# Substitutions in an antibody Fv directed at competence protein C

The starting design was an antibody Fv modelled along a strand of competence protein C from *Haemophilus influenzae*.

Target sequence: MNKQIQRLAARNGLSQHLRWEMGQKPILHLQLTGHFEKTKTFLTALLANSSQLSVSRLQFIKPEDSPLQTEIIFQLDKETK

Starting design: VH: QVQLVQSGAEVKKPGSSVKVSCKASGGSIKSFNISWVRQAPGQGLEWMGWILLIFGVRNYAQKFQGRVIITADESSNTAYMELNSLKSEDTAVYYCAKAPIGTGPHVITLDPIRFDIWGQGTMVTVSS VL: DIVLTQTPLSLPVSLGDQASISCRSSQSLLDIDGNNVLHWYLQKPGQSPKLLIYKASNRASGVPDRFSGSGSGTDFTLKISRVEAEDLGVYFCSQSVSLIRITFGAGTKLELK

Here is the predicted structure of the unmutated complex.
């Protein structure tokens, strides 16, 4: 999962920082920095392929003099088949 | 005050597509999170996906991934839902609905999605 | 997906009665910010749904105070203190604890005896 996210971010020219919080449901904190249009492409692809993820937070931060920053918090859903 | 007005009822054959429109008034669609929700006759509600137009981000329910396309046109203040490869079980009333978004200085946050304004619904009937 | 189970499916009442509707979730609806992300809608016959309660207990704009919501985690209740004719219809609970997976309960029909 980390490698897939990192490859998708690199394909879109985005810096990324990811951090896991381990527990009963693992929580992934993802921060992206980069161009607005590339961030949109990344998010659309990521969300389309995230059958095991719940998105608990989606936040966009765009200060006047800075690139777009995007914060996403995921929880891994327990596989239920 | 914000209103969502949808296109009229449609009758379709299996295998075809339908595109339903949802025109907003009393606010700019750019500042909305717009969802599409359907309701088969005599049944409950089923969420299909949303669009957050200000960032051009779309998300679809897994059941509809690959068949649904949600779009919006800022200049006409209109959102659209296109459902492809129609089957008889797609017969339903289709609603567009608005969810609020959180805003602050230089920040937009997707608030937990709740539908505070609904369109009037569009009946789509799929029959041979 | 998170399954929401509503009980009862049909609730016959007389005008002026108190009514209580339950929504039980297959998973906790508590989000990372401490909100219970459970909402209630009313769909009157021939109409679109309308939001009544959001985040378990907050009344939407214009909703009379005879409507109240309570509960946390997996167990939620909508109460109507004195049923009026305009309150008749189908009540749905909905969750959006995940921003990308929104689900609804099957509904509870509030109808006259």
């Amino acid at each position: 999962m980390n490698k897939q996210i990192q490859r998708l971010a690199a394909r879109n020219g985005l810096s990324q920082h990811l951090r896991w919080e381990m527990g009963q449901k693992p929580i992934l904190h993802l921060q992206l920095t980069g161009h607005f249009e590339k961030t949109k492409t990344f998010l659309t692809a990521l969300l389309a392929n995230s059958s095991q993820l719940s998105v608990s937070r989606l936040q966009f931060i765009k200060p006047e003099d800075s690139p777009l920053q995007t914060e996403i918090i995921f929880q891994l859903d327990k596989e239920t088949k | 005050q914000v209103q969502l007005v949808q296109s009229g009822a449609e009758v379709k054959k299996p295998g075809s597509s339908v595109k339903v429109s949802c025109k907003a008034s009393g606010g700019s669609i750019k500042s909305f999170n717009i969802s599409w929700v359907r309701q088969a006759p005599g049944q409950g509600l089923e969420w299909m996906g949303w669009i957050l137009l200000i960032f051009g981000v779309r998300n679809y329910a897994q059941k509809f991934q690959g068949r649904v396309i949600i779009t919006a046109d800022e200049s006409s203040n209109t959102a659209y839902m296109e459902l492809n490869s129609l089957k008889s079980e797609d017969t339903a009333v289709y609603y567009c609905a608005k969810a609020p978004i959180g805003t602050g200085p230089h920040v937009i946050t997707l608030d937990p999605i709740r539908f505070d304004i609904w369109g009037q619904g569009t009946m789509v009937t799929v029959s041979s | 997906d998170i399954v929401l189970t509503q009980t009862p499916l049909s609730l016959p009442v007389s005008l002026g009665d108190q009514a209580s509707i339950s929504c039980r979730s297959s998973q906790s609806l508590l989000d990372i910010d401490g909100n219970n992300v459970l909402h209630w809608y009313l769909q009157k016959p021939g109409q679109s749904p309308k939001l009544l309660i959001y985040k378990a207990s907050n009344r939407a704009s214009g909703v009379p105070d005879r409507f109240s919501g309570s509960g946390s985690g997996t167990d939620f209740t909508l109460k109507i203190s004195r049923v009026e004719a305009e309150d008749l219809g189908v009540y749905f609970c909905s969750q959006s604890v995940s921003l990308i997976r929104i689900t609804f309960g099957a509904g509870t029909k509030l109808e006259l005896k």

Binder residues are marked HC (heavy chain) or LC (light chain), unmarked residues belong to the target, and numbering is sequential along each chain. HC His106, Ile108 and Leu110 in CDR-H3 paired backbone to backbone with target Lys62, Phe60 and Leu58, as did LC Leu99 in CDR-L3 with target Val55. CDR-H2 covered Phe60 and the helical residues Phe36 and Leu43, while CDR-L1 lay over Arg57. All structures and effects were computed, and none was measured experimentally. Each variant was built from and compared with the best design so far, termed the reference.

## LC p.Gln27Glu, p.Ile32Asn, p.Asp33Trp and p.Arg101Leu

Predicted affinity decreased sharply following these four substitutions. In the reference, LC Gln27 hydrogen-bonded to Lys25, LC Ile32 rested on Ser56, Arg57 and Ile73, and LC Asp33 and LC Arg101 formed salt bridges with Arg57 and Asp77. The variant could not be placed reliably, so the fate of these contacts was unknown.

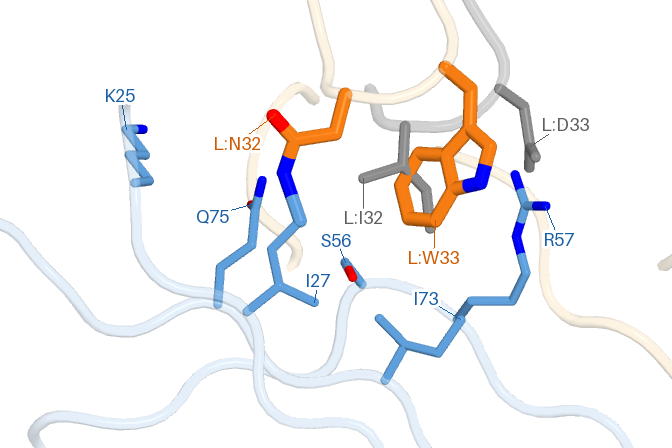
LC p.Ile32Asn and p.Asp33Trp near target Arg57 and Ile73, with old side chains gray, new ones orange and target residues blue. These views use one predicted model apiece and draw its polar contacts as dashes; some don't hold up in repeat predictions, and the text doesn't count them.

## HC p.Leu52Ile and LC p.Arg101Leu

HC p.Leu52Ile and LC p.Arg101Leu were evaluated together, and predicted binding weakened. HC Ile52 still met Phe60, but LC Leu101 lost arginine's bridge to Asp77 and its hydrogen bonds to the Ser51 and Leu53 backbones. The binder also shifted, complicating attribution.

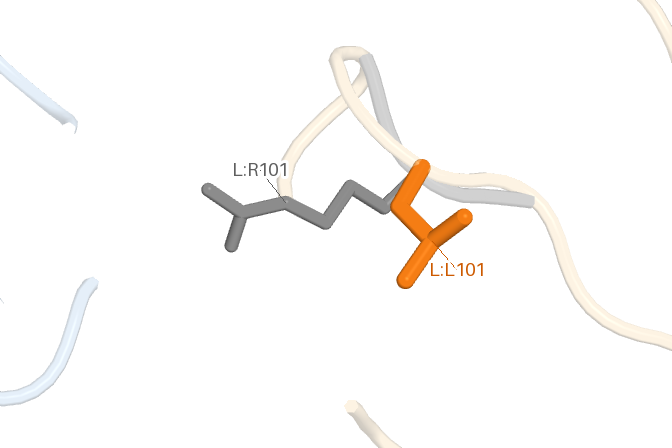
LC p.Arg101Leu, with the old binder superimposed on the new pose.

## HC p.Arg58Thr and LC p.Gln27Tyr

With HC p.Arg58Thr and LC p.Gln27Tyr, the modelled hold on the target was essentially unchanged. Either residue at HC 58 only grazed Thr44. LC Tyr27 gave up the hydrogen bond to Lys25, suggesting that this bond contributed little.

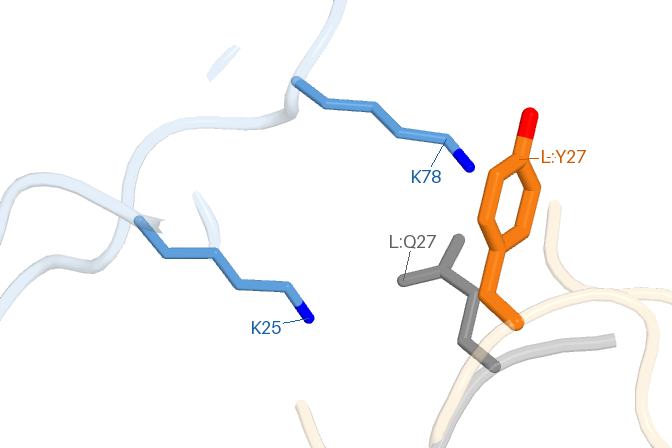
LC p.Gln27Tyr with target Lys25 and Lys78.

## HC p.Phe55Ile and LC p.Ser98Asn

Predicted affinity increased following HC p.Phe55Ile and LC p.Ser98Asn, and this variant became the reference. HC Ile55 preserved the packing against Phe36 and Phe60. LC Asn98 kept serine's contacts with Ser54 and Val55 and added a hydrogen bond to the Leu53 backbone, which LC Arg101 released. The longer amide plausibly reached more of this exposed backbone, although neither substitution was tested alone.

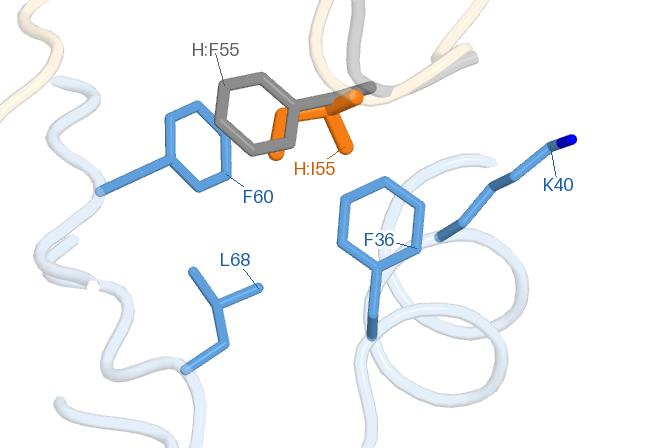
HC p.Phe55Ile beside target Phe36 and Phe60.

## HC p.Ile108Val and LC p.Ile100Leu

The binder carrying HC p.Ile108Val and LC p.Ile100Leu was predicted to bind more weakly. HC Val108, one carbon smaller, retained backbone pairing with Phe60 but stopped packing against it. LC Leu100 added Leu53 to its neighbours Leu47 and Val55. These opposing changes did not reveal which substitution was costly.

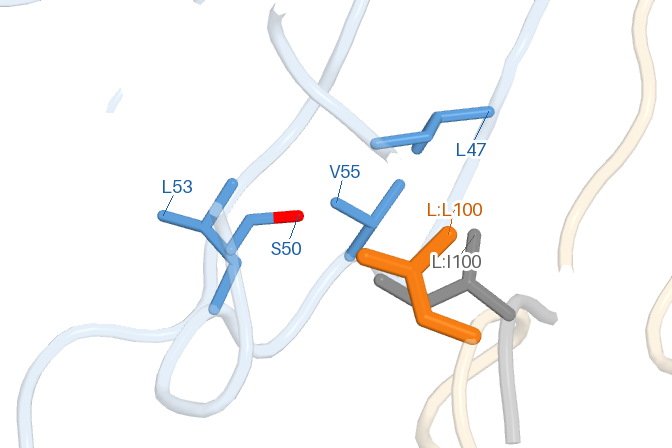
LC p.Ile100Leu among target Leu47, Leu53 and Val55.

## LC p.Asp33Leu and p.Asn98Asp

In the LC p.Asp33Leu and p.Asn98Asp variant, the computed hold was weaker. LC Leu33 forfeited the salt bridge with Arg57, and LC Asp98 lost the bond to the Leu53 backbone. Either loss could have mattered: leucine carries no charge, and charged aspartate lacks asparagine's side-chain hydrogen-bond donor.

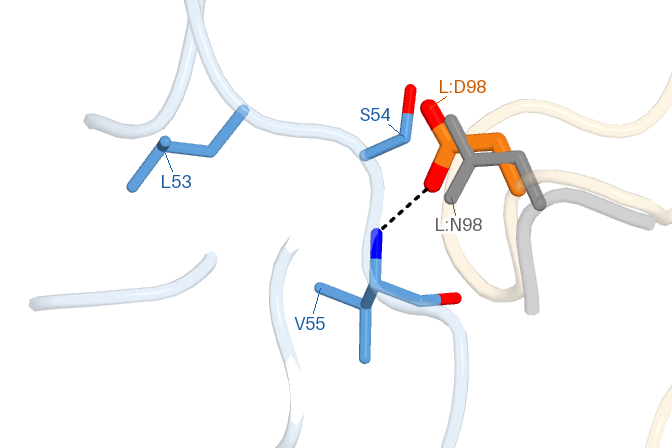
LC p.Asn98Asp alongside target Leu53, Ser54 and Val55.

## HC p.Ile108Val and LC p.Asn98Tyr

Predicted affinity fell steeply following HC p.Ile108Val and LC p.Asn98Tyr. HC Val108 again lost its packing against Phe60. LC Tyr98 lay against Ser54 and Val55 without asparagine's hydrogen bonds to the backbone. Since the earlier valine variant had suffered less, the bulky ring was the likelier liability.

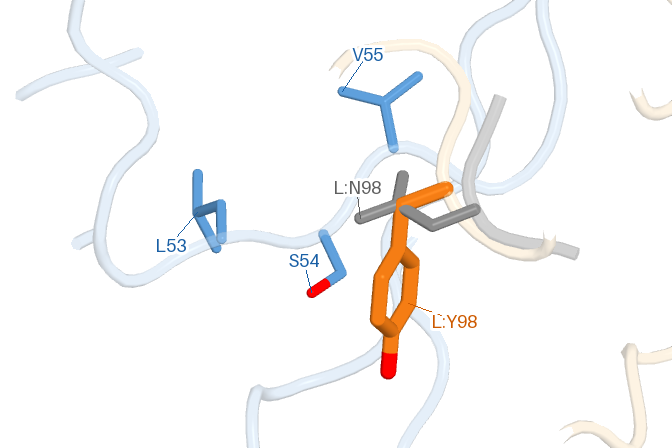
LC p.Asn98Tyr with target Leu53, Ser54 and Val55.

## HC p.Ile55Tyr and p.Val107Asn

Evaluation of HC p.Ile55Tyr with p.Val107Asn predicted weaker binding. HC Tyr55 reached Leu68 as well as Phe36 and Phe60. HC Asn107 kept valine's contact with Ile61 but not Gln59, and HC His106 lost a hydrogen bond to Lys62. Replacing a strand-favoring valine may have loosened this segment.

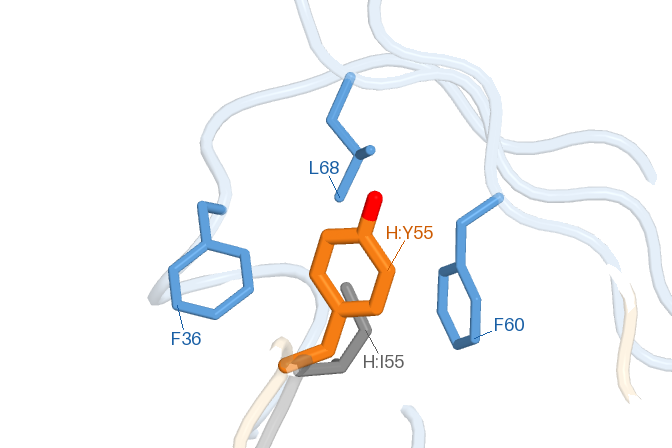
HC p.Ile55Tyr near target Phe36, Phe60 and Leu68.

## HC p.Ile55Phe and p.Val57Ile; LC p.Val97Leu and p.Asn98Ser

With these substitutions, two of them reversions, the modelled hold was weaker. HC Phe55 kept the same partners, and LC 97 remained marginal. HC Ile57 exchanged Leu43 for Phe60, while LC Ser98 no longer bonded to Leu53. Reduced contact with both helix and loop was a plausible cause.

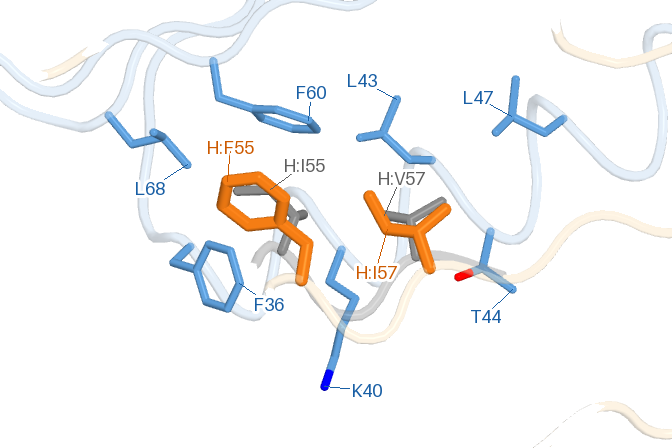
HC p.Ile55Phe and p.Val57Ile with target Phe36, Leu43 and Phe60.

## HC p.Val57Leu, p.Ile108Val and p.Asp111Glu; LC p.Leu99Ile

Predicted affinity increased following these four substitutions, and all entered the reference. HC Leu57 spanned Leu43 and Leu47, where valine had met only Leu43. HC Val108 and LC Ile99 kept their backbone pairing but shed packing against Phe60 and Ser56, respectively. Neither acid at HC 111 engaged the target consistently. Broader hydrophobic coverage of the helix could explain the gain, but it was not isolated.

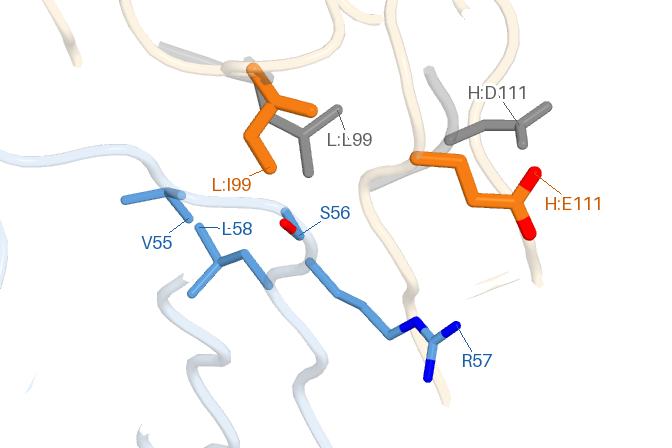
LC p.Leu99Ile and HC p.Asp111Glu with target Val55 through Leu58.

## HC p.Ile55Phe and p.Gly56Asp; LC p.Ile32Phe and p.Ile100Leu

This combination was predicted to bind about as strongly as the reference. HC Phe55 retained Phe36 and Phe60, and HC Asp56 formed a salt bridge with Lys40, which glycine had scarcely reached. LC Phe32 added packing against Arg57 and a backbone hydrogen bond to Gln75, while LC Leu100 added Leu53. HC Asn59, however, lost contact with Leu47, so gains and costs may have cancelled.

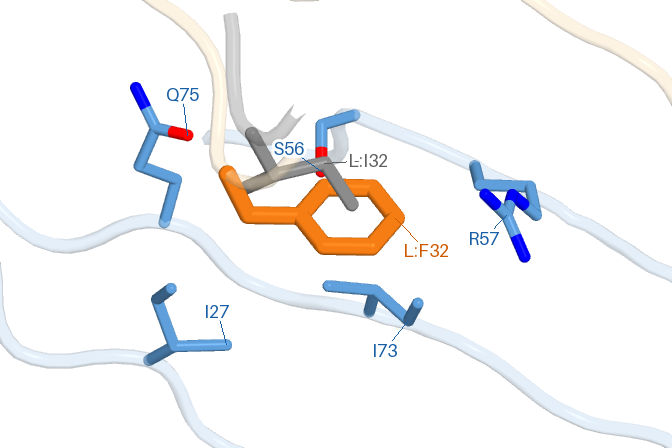
LC p.Ile32Phe among target Ile27, Arg57, Ile73 and Gln75.

## HC p.Ile55Val, p.Val108Ala and p.Leu110Glu; LC p.Ile100Phe

In this variant, the computed hold was much weaker, and no dependable binding arrangement emerged. The replaced residues had engaged hydrophobic Phe36, Phe60, Leu58, Leu47 and Val55. Smaller side chains, a charge near Leu58 or a ring crowding Leu47 might each have been disruptive, but no contacts were available to distinguish them.

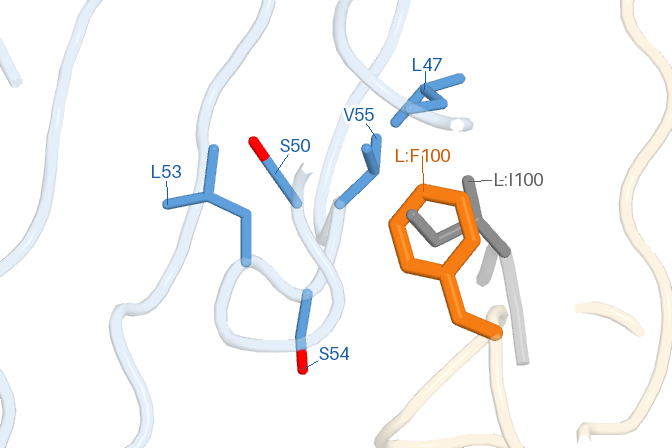
LC p.Ile100Phe with target Leu47, Leu53 and Val55.

## HC p.Arg58His and p.Leu110Phe

Predicted affinity decreased following HC p.Arg58His and p.Leu110Phe. HC 58 stayed peripheral, and HC Phe110 preserved both pairing and packing with Leu58, so the local contacts explained little. Elsewhere, HC Asn59 parted from Leu47 and LC Ile99 from Arg57.

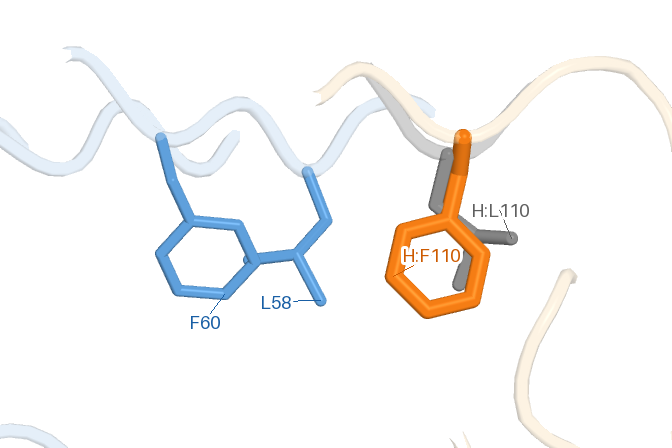
HC p.Leu110Phe beside target Leu58 and Phe60.

## LC p.Ile32Phe and p.Ala60His

LC p.Ile32Phe and p.Ala60His were evaluated, and predicted binding roughly matched the reference. LC Phe32 kept Ile27 and Ile73, traded Ser56 for Arg57 and bonded through its backbone to Gln75. LC 60 had no stable partner before or after. The surface apparently accommodated a ring without rewarding it.

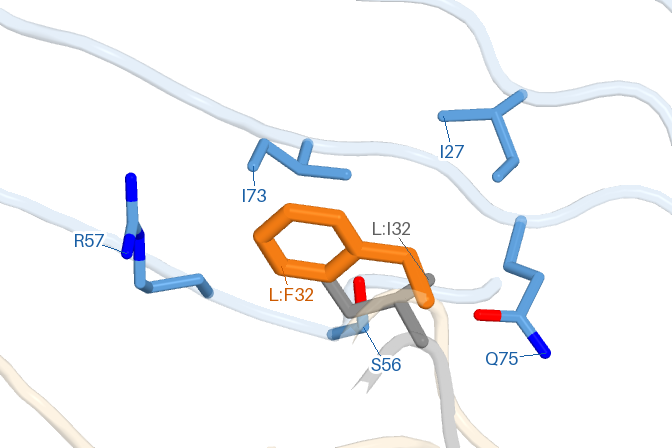
LC p.Ile32Phe near target Ile27, Ser56, Arg57 and Ile73.

## HC p.Leu57Met, p.Val108Trp and p.Thr109Lys; LC p.Asn98Ile

The modelled hold of this variant was far weaker. Although HC Trp108 gained packing against Phe60, HC Met57 lost Leu47, and LC Ile98 lost the hydrogen bonds to Leu53 and Val55. HC Lys109 replaced threonine's bond to Gln59 with a positive charge near Arg57. Repulsion probably compounded the lost contacts.

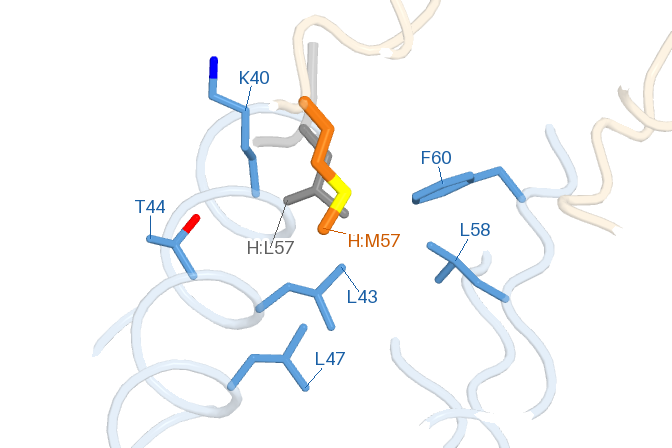
HC p.Leu57Met with target Leu43 and Leu47.

## HC p.Gly56Asp and LC p.Ile32Phe

Predicted affinity was approximately maintained following HC p.Gly56Asp and LC p.Ile32Phe. HC Asp56 again bridged to Lys40, and LC Phe32 again added Arg57 and Gln75. The cost of stripping water from the charges may have offset the new ion pair.

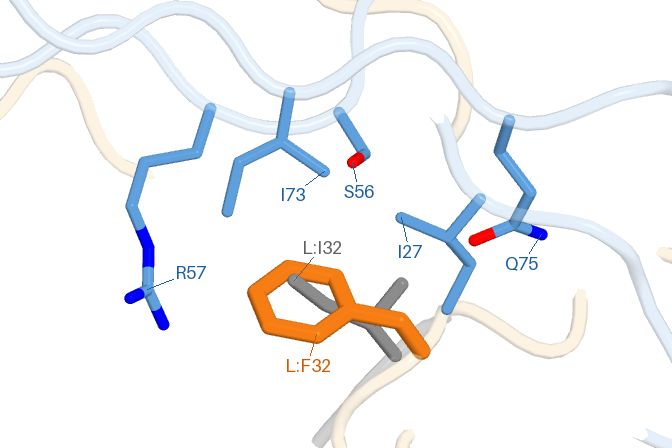
LC p.Ile32Phe beside target Ser56, Arg57 and Gln75.

## HC p.Ile55Tyr and LC p.Ile100Leu

The binder with HC p.Ile55Tyr and LC p.Ile100Leu was expected to bind more weakly. Both positions kept their partners, and LC Leu100 added Ser50. HC Leu57 gained Phe60, while HC Asn59 lost Leu47. The contacts offered no clear explanation, though each substitution had appeared in an earlier weakened prediction.

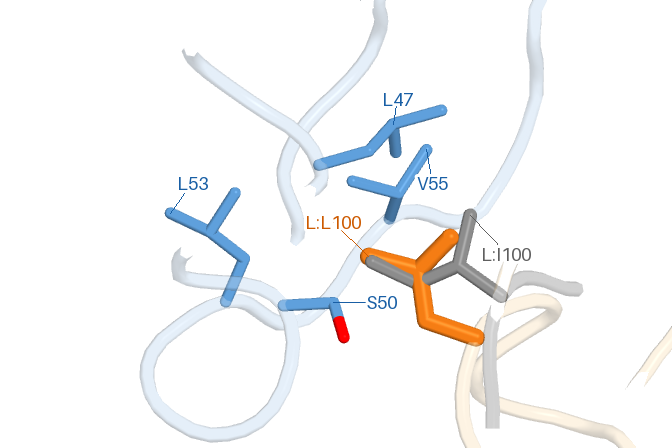
LC p.Ile100Leu among target Leu47, Ser50 and Val55.

## HC p.Val107Phe and p.Leu110Trp; LC p.Asp31Ser and p.Asp33Thr

With these substitutions, the predicted hold was greatly weakened, and the complex could not be modelled with confidence. Previously, HC Val107 had contacted Gln59 and Ile61, HC Leu110 had engaged Leu58, and LC Asp31 had merely brushed Gln75. Added bulk along the strand and removal of the LC Asp33 charge opposite Arg57 were possible causes.

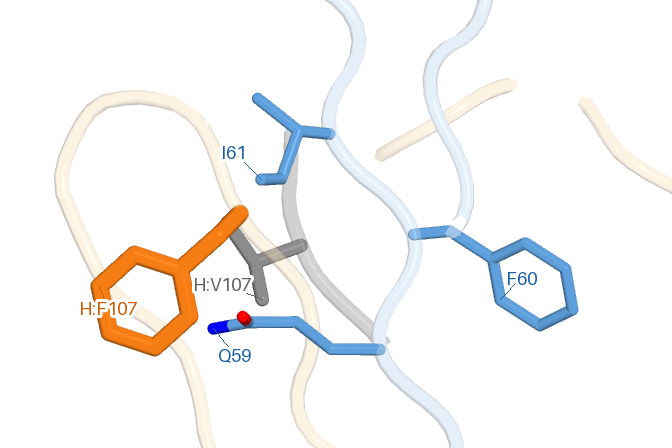
HC p.Val107Phe with target Gln59, Phe60 and Ile61.

## The final design and the target's preferences

The best design carried HC p.Phe55Ile, p.Val57Leu, p.Ile108Val and p.Asp111Glu with LC p.Ser98Asn and p.Leu99Ile. Its predicted binding was far better than that of the start, with moderate confidence in the interface.

Final design: VH: QVQLVQSGAEVKKPGSSVKVSCKASGGSIKSFNISWVRQAPGQGLEWMGWILLIIGLRNYAQKFQGRVIITADESSNTAYMELNSLKSEDTAVYYCAKAPIGTGPHVVTLEPIRFDIWGQGTMVTVSS VL: DIVLTQTPLSLPVSLGDQASISCRSSQSLLDIDGNNVLHWYLQKPGQSPKLLIYKASNRASGVPDRFSGSGSGTDFTLKISRVEAEDLGVYFCSQSVNIIRITFGAGTKLELK

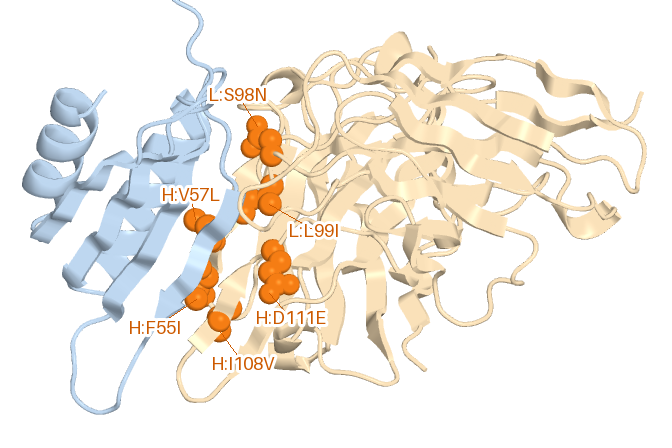
The final complex, with the target pale blue, the binder pale orange and substituted side chains as orange spheres.

The predictions favored backbone pairing along the target strand through HC His106, Val108 and Leu110 and LC Ile99, flanked by medium-sized aliphatic side chains. These were HC Ile55 against Phe36 and Phe60, HC Leu57 across Leu43 and Leu47, HC Val107 beside Ile61, and LC Ile100 against Leu47 and Val55. The favored polar contacts were an amide at LC 98 for the Leu53 and Val55 backbones, an acid at LC 33 for Arg57, and threonine at HC 109 for Gln59.

Because substitutions always came in groups, individual preferences remained inferences. The predictions argued against replacing LC Asn98, Asp33 or Arg101, and against tyrosine at HC 55, lysine at HC 109, and charged or aromatic residues at HC 110. Extra contacts from HC Asp56 or LC Phe32 were tolerated but brought no clear predicted benefit.